The target, a CENP-V/GFA domain-containing protein from Dothideomycetes: MGKGSCYCGKVSFTYEGEPLNKAICHCTDCQKISGSAYTTNIIVPVEGFNISGTPKKYSAKAATGREVTTVFCGDCGSPLWREGEMSKDTLVVRAGSLDDKGALTAAKPLAEVYTNDRAGWLGEQEGTKQFPEMF

The starting binder, a nanobody (VHH): EVQLVESGGGLVQPGGSLRLSCVGSGRFDDYIAQGWYRQAPGQEPEFLARIAWIGGTQYADSVKGRFTISRDLAKSTVYLQMDYLKPEDTAVYYCNAIESKDKTEAWGQGTQVTVSS

Here is the predicted structure of the unmutated complex.
Amino acid sequence: MGKGSCYCGKVSFTYEGEPLNKAICHCTDCQKISGSAYTTNIIVPVEGFNISGTPKKYSAKAATGREVTTVFCGDCGSPLWREGEMSKDTLVVRAGSLDDKGALTAAKPLAEVYTNDRAGWLGEQEGTKQFPEMF
Amino acid sequence: EVQLVESGGGLVQPGGSLRLSCVGSGRFDDYIAQGWYRQAPGQEPEFLARIAWIGGTQYADSVKGRFTISRDLAKSTVYLQMDYLKPEDTAVYYCNAIESKDKTEAWGQGTQVTVSS
Repeated sequence: MGKGSCYCGKVSFTYEGEPLNKAICHCTDCQKISGSAYTTNIIVPVEGFNISGTPKKYSAKAATGREVTTVFCGDCGSPLWREGEMSKDTLVVRAGSLDDKGALTAAKPLAEVYTNDRAGWLGEQEGTKQFPEMF
Repeated sequence: EVQLVESGGGLVQPGGSLRLSCVGSGRFDDYIAQGWYRQAPGQEPEFLARIAWIGGTQYADSVKGRFTISRDLAKSTVYLQMDYLKPEDTAVYYCNAIESKDKTEAWGQGTQVTVSS
């Protein structure tokens, strides 16, 4: 079981089991949403995911045509997870929101996606699969 | 390059269901995605669905809600569940796998699906 929360602590969550996957995303949507060169993510099932507090949501159609919902804390702005991005039954959780000791290290990505959008001053992370786009 | 073999095609009545399987000769670890396409005689190939290595899915509008792509990475197998089949779904169905590094595509030989009374 893993735990995470927003910066101010008003929204928190738990998930069960091991992540289904772990990835860095370089896409331009992730750059805009995070205000960073990339996002670090764990993918977890909707089943067994529990929320405390009342997060805000913003939905938009992604470049893939899929409606993707960004979930964040409305008080402190922390992005927490995205719904619908990969499938309706999974959540893409921002690894930086995890609270367990060593959690971000344990969230070491298995892959990088949208490497075509990677900022030119970044290199490949050692040991990761490299995908220029999602498909 | 992985070799792909489709199975599960056949004759089905309108409104029926079929589940296609695509078994790879090795693991898909070097492949960015697997997908399903179909081609009816005299027509261009049509994209149906694909699944990314990390798990994301995409569907053509023509089959969204009726077809579901899934996979079992341990078995090197990709599936296409087809529900509410119509005569216009009659075609040869192909799976493919796209290599991560150069986007080279591996293709199966196809499996015939016929939807008819």

The site was a largely hydrophobic surface around the target's Met86, Phe131, Met134 and Phe135, with Arg66 and Lys129 adding positive charge. The nanobody, numbered sequentially here, met it mainly through CDR2, where Trp53 lay against target Leu110, Ala111, Lys129 and Phe131, and Thr57 hydrogen-bonded to Arg66 and Met86. All structures and binding effects described here were computed, not measured.

## Trial 1: Position 56

Mutating binder Gly56 to Trp, in CDR2, ranked higher. Glycine had only grazed target Met86 and Phe135, whereas tryptophan rested against both and reached Thr64, Arg66 and Met134. Burying a broad ring probably outweighed the loss of binder Ile54's contact with Met134 and one of Thr57's hydrogen bonds to Arg66. This became the working design.

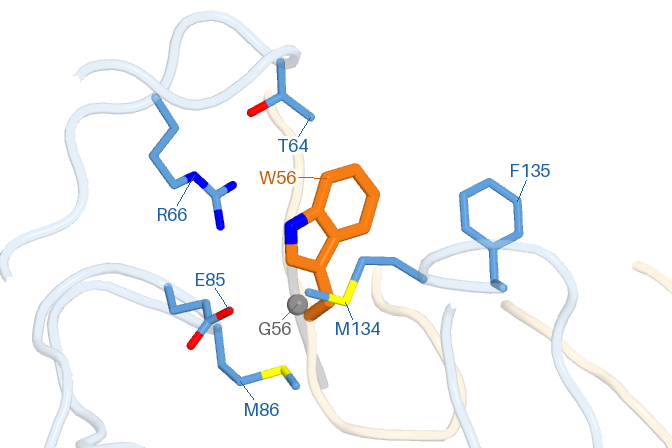
Gly56 to Trp, with the old side chain gray, the new one orange and target residues, including Arg66, Met86 and Phe135, blue. Here and below, any dashes link polar atoms that lie close in one sampled model; only those that persist from model to model count as bonds in the text.

## Trial 2: Positions 54 and 56

Binder Ile54 to Phe with Trp56 to Gly ranked far lower. In the working design, CDR2's Ile54 touched target Asn21, Ala23 and Met86 and made a backbone hydrogen bond to Asn21. The variant had no reliable pose. Removing the tryptophan undid the previous gain, so phenylalanine's own effect was unclear.

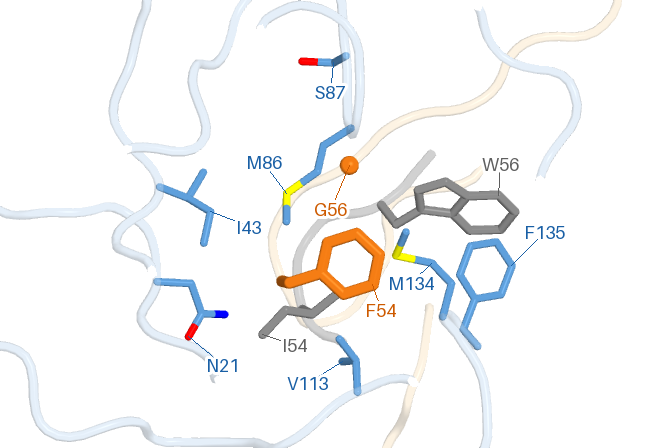
Ile54 to Phe and Trp56 to Gly, near target Asn21, Met86 and Phe135.

## Trial 3: Positions 54 and 57

Changing binder Ile54 to Pro and Thr57 to Asn gave a far lower rank. No dependable placement emerged. Proline restricts the backbone and lacks an amide hydrogen, while asparagine may have disturbed Thr57's backbone bonds to target Arg66 and Met86. Either could have unsettled CDR2.

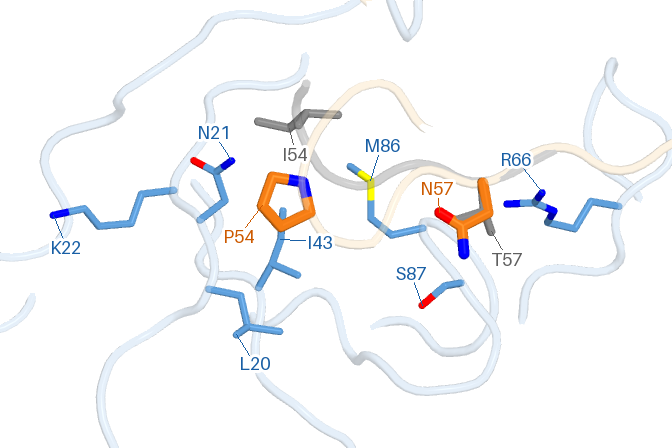
Ile54 to Pro and Thr57 to Asn, laid onto the earlier pose near target Asn21, Arg66 and Met86.

## Trial 4: Positions 54 and 56

With binder Ile54 to Lys and Trp56 to Ser, the design ranked far lower. Its position on the target was again uncertain. Both mutations replaced hydrophobic side chains beside target Met86 with polar ones, which are costly to bury.

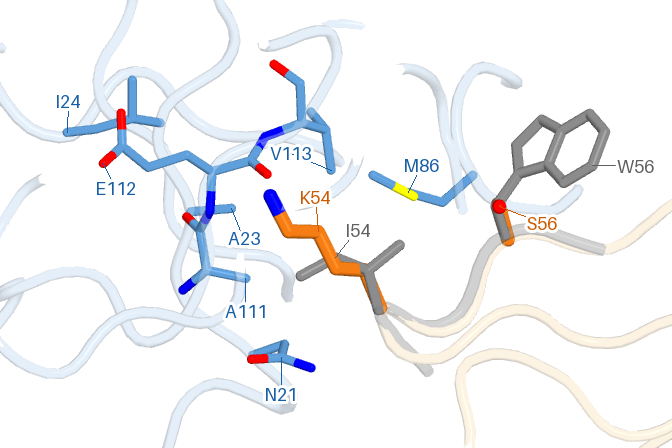
Ile54 to Lys and Trp56 to Ser, superimposed on the earlier pose near target Asn21, Ala23 and Met86.

## Trial 5: Positions 29 and 52

Binder Asp29 to Asn (CDR1) and Ala52 to Leu (CDR2) together ranked far lower. Asp29's backbone bond to target Lys129 disappeared. Leucine kept alanine's contact with Phe135 and added Met86, but the pose shifted: binder Trp56 gained target Ile43, Ser87 and Val92, while Ile54 left Asn21, Ala23 and Met86. The larger side chain may have displaced the loop, though losing a negative charge near Lys129 could also have mattered.

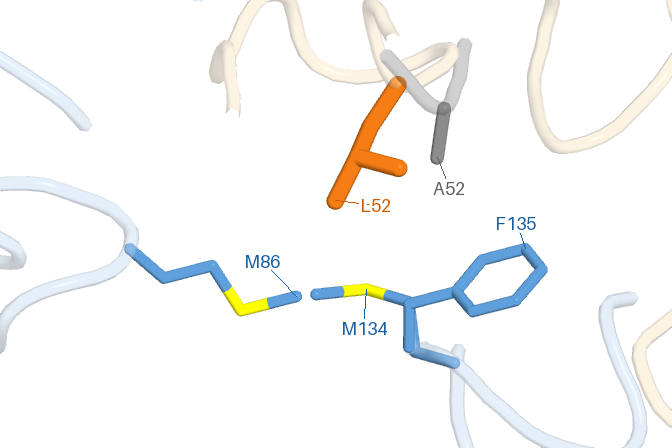
Ala52 to Leu, beside target Met86, Met134 and Phe135.

## Trial 6: Positions 32 and 56

Pairing binder Ile32 to Val (CDR1) with Trp56 to Arg ranked far lower. Valine preserved the contacts with target Phe131 and Phe135. Arginine retained Met86 and Met134 and bonded to Glu85's backbone, but gave up Thr64 and Phe135 and put a positive charge near Arg66. Binder Trp53 also lost Leu110. Repulsion and reduced packing were plausible causes.

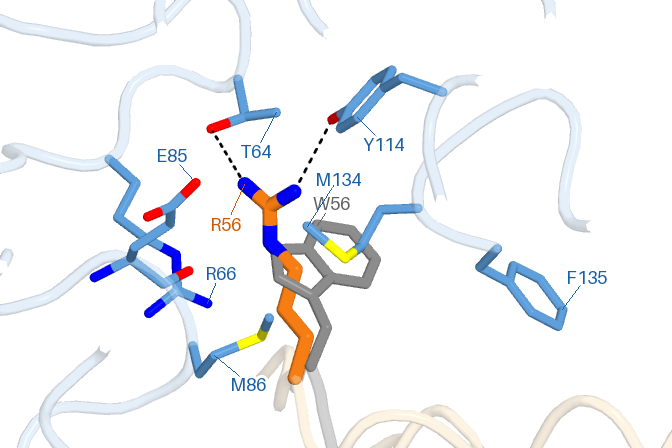
Trp56 to Arg, near target Arg66, Glu85 and Met86.

## Trial 7: Positions 33 and 54

Binder Ala33 to Leu (CDR1) with Ile54 to Val ranked about the same. Leucine touched target Phe135, as alanine had. Valine kept Met86 and the backbone bond to Asn21, trading packing on Asn21 and Ala23 for Val113 and Phe131. Gains and losses elsewhere seemed to balance, and the working design was unchanged.

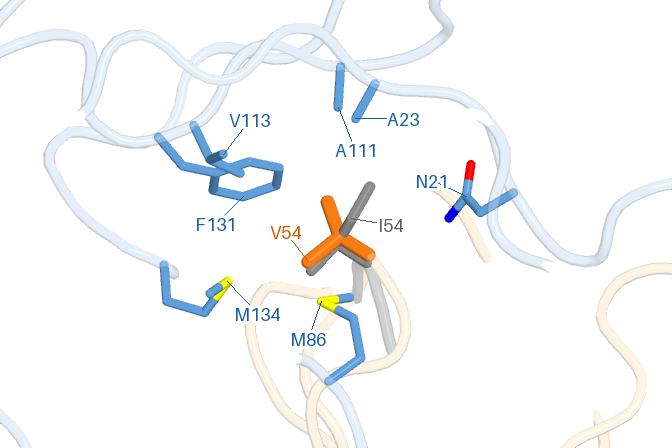
Ile54 to Val, among target Asn21, Met86, Val113 and Phe131.

## Trial 8: Positions 52 and 56

The rank fell far lower with binder Ala52 to Val and Trp56 to Tyr. Both original residues had rested on target Phe135, and the variant could not be placed with confidence. Valine may have crowded the space alanine occupied, or tyrosine may have covered tryptophan's patch poorly.

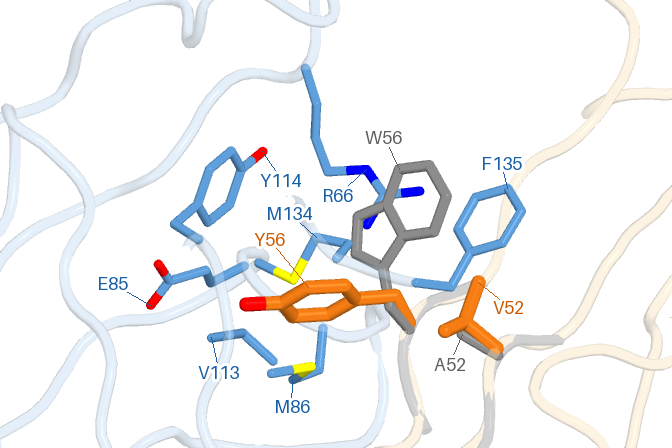
Ala52 to Val and Trp56 to Tyr, laid onto the earlier pose near target Met86, Met134 and Phe135.

## Trial 9: Position 57

Binder Thr57 to Val left the rank essentially level. Valine, similar in shape but without a hydroxyl, preserved the backbone bonds to target Arg66 and Met86. It exchanged a side-chain hydrogen bond to Met86's backbone for contact with Ser87, suggesting that the hydroxyl was dispensable. The working design kept threonine.

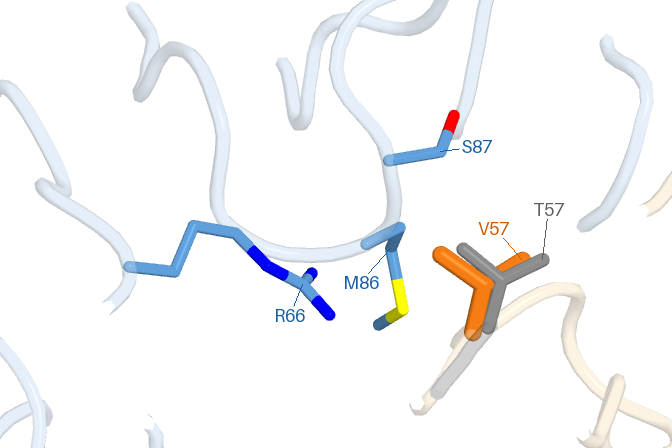
Thr57 to Val, beside target Arg66, Met86 and Ser87.

## Trial 10: Positions 32 and 54

Mutating binder Ile32 to Tyr and Ile54 to Leu made little difference to the rank. Tyrosine kept target Phe131 but lost Phe135, which binder Ile98 picked up. Leucine retained isoleucine's packing and added Ala111, though the backbone bonds to Asn21 and Lys129 disappeared. Like valine, it apparently suited this hydrophobic spot. Neither mutation was kept.

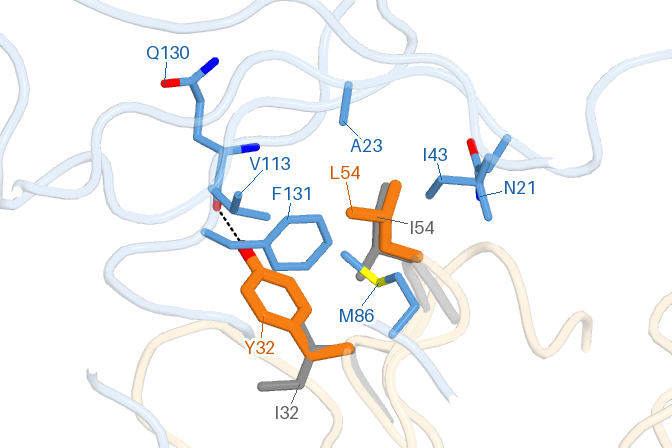
Ile32 to Tyr and Ile54 to Leu, near target Asn21, Met86 and Phe131.

## Trial 11: Positions 57 and 100

Binder Thr57 to Val with Ser100 to Tyr (CDR3) ranked higher. Valine behaved as before. Serine had made no lasting contact in the working design, but tyrosine reached target Lys129 and Phe131 and hydrogen-bonded to Gln130's backbone. Since valine alone had been neutral, the gain probably came from tyrosine, whose ring offered packing surface and a polar tip. Both mutations entered the working design.

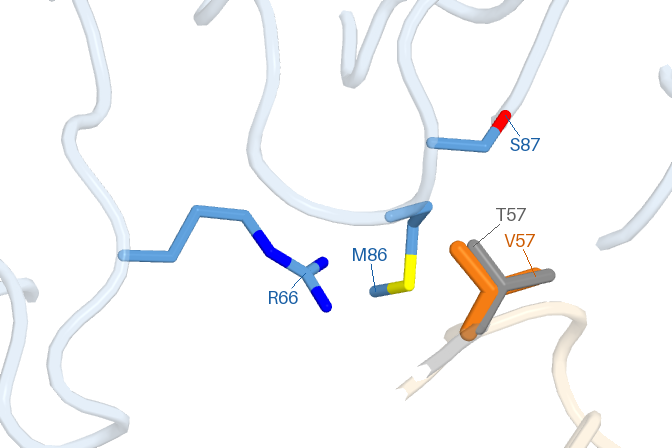
Thr57 to Val, with target Arg66, Met86 and Ser87.

## Trial 12: Position 54

On its own, binder Ile54 to Gln ranked far lower. Glutamine kept target Met86 and the backbone bond to Asn21, reached Val113 and bonded to Met134's backbone, but lost packing on Asn21, Ala23 and Ile43. The new hydrogen bond probably could not repay the cost of placing a polar amide among hydrophobic neighbors.

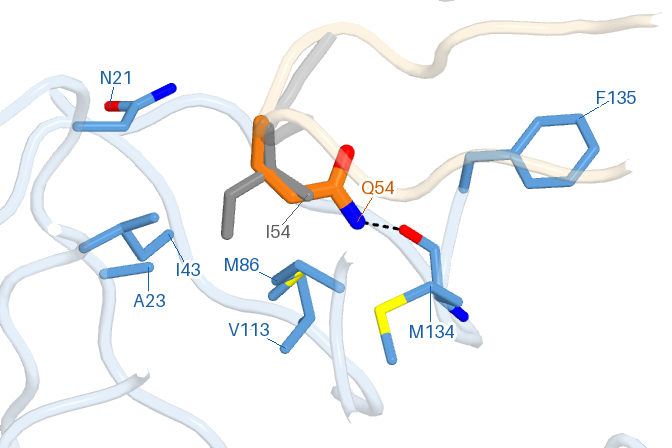
Ile54 to Gln, among target Asn21, Met86, Val113 and Met134.

## Trial 13: Positions 30 and 56

A lower rank followed binder Asp30 to Tyr (CDR1) and Trp56 to Met. Aspartate had only brushed target Lys129, and tyrosine found no stable partner. Methionine held Met86 and Met134, which binder Ile54 now also touched, but lost Thr64, Arg66 and Phe135. A slim, flexible chain likely could not replace the broad ring, although the lost charge may have contributed.

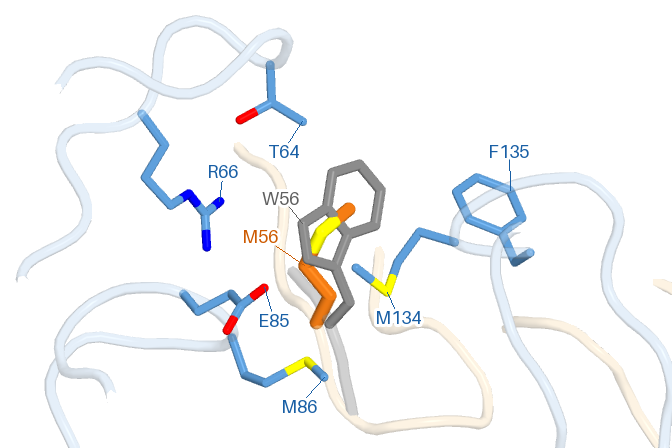
Trp56 to Met, near target Arg66, Met86, Met134 and Phe135.

## Trial 14: Positions 50 and 100

Binder Arg50 to Leu (CDR2) combined with Tyr100 to Val ranked lower. Leucine still touched target Phe135, as arginine had, but valine lost tyrosine's contacts with Lys129, Gln130 and Phe131. Elsewhere, binder Trp56 bonded to Glu85's backbone and Ile54 lost Ile43. Like serine, valine seemed too short at position 100, the likelier source of the drop.

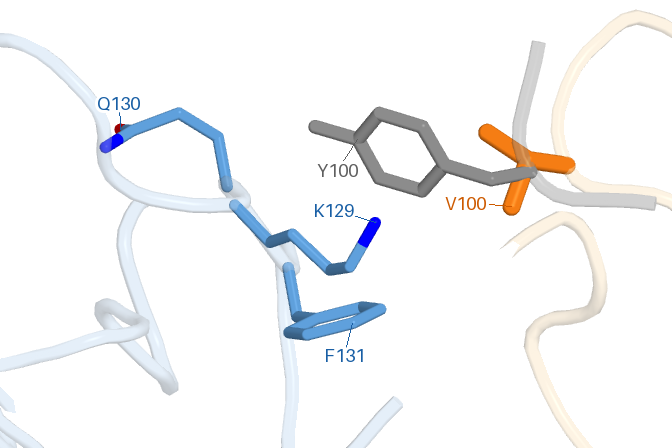
Tyr100 to Val, facing target Lys129, Gln130 and Phe131.

## Trial 15: Positions 53 and 99

Binder Trp53 to Phe (CDR2) with Glu99 to Leu (CDR3) ranked higher. Phenylalanine kept tryptophan's contacts with target Leu110, Ala111, Lys129 and Phe131 and its backbone bond to Asn21. Neither residue at 99 consistently touched the target. Binder Ile32 regained Phe135, while Ile54 lost Asn21 and Ala23. These contacts did not explain the gain or single out either mutation. Both were kept.

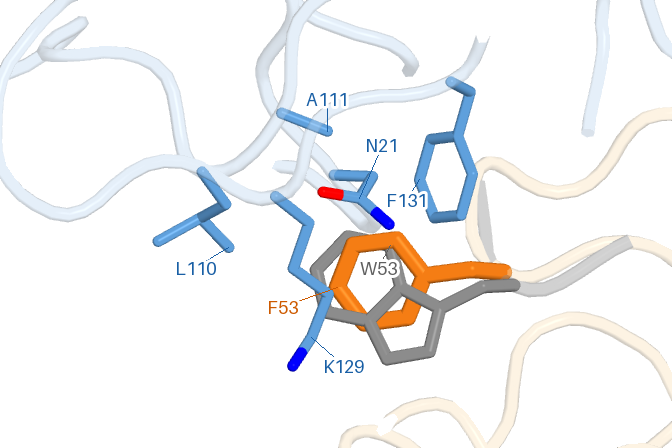
Trp53 to Phe, against target Leu110, Ala111, Lys129 and Phe131.

## The final design

The best design carried Trp53 to Phe, Gly56 to Trp, Thr57 to Val, Glu99 to Leu and Ser100 to Tyr. It ranked far higher than the start, with a confidently predicted interface.

Its sequence: EVQLVESGGGLVQPGGSLRLSCVGSGRFDDYIAQGWYRQAPGQEPEFLARIAFIGWVQYADSVKGRFTISRDLAKSTVYLQMDYLKPEDTAVYYCNAILYKDKTEAWGQGTQVTVSS

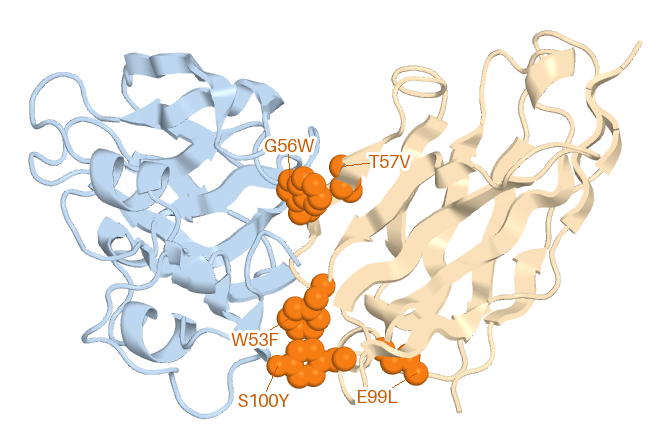
The final complex, with the target pale blue, the binder pale orange and side chains that differ from the start as orange spheres.

The predictions favored a hydrophobic CDR2 centered on Trp56, spanning target Thr64, Arg66, Met86, Met134 and Phe135. They also favored an aromatic ring at binder position 53 against Leu110, Ala111, Lys129 and Phe131, a branched aliphatic residue at 54 beside Met86, and tyrosine at 100 reaching Lys129 through Phe131. Position 57 supplied backbone hydrogen bonds with either threonine or valine, while binder Ile32, Arg50 and Ala52 covered Phe135.

The clearest thing to avoid was a polar side chain at 54. Less certainly, because the mutations came in pairs, the predictions disfavored proline or phenylalanine there, enlarging Ala52, shortening Tyr100 and replacing Trp56, particularly with a positive charge beside the target's Arg66.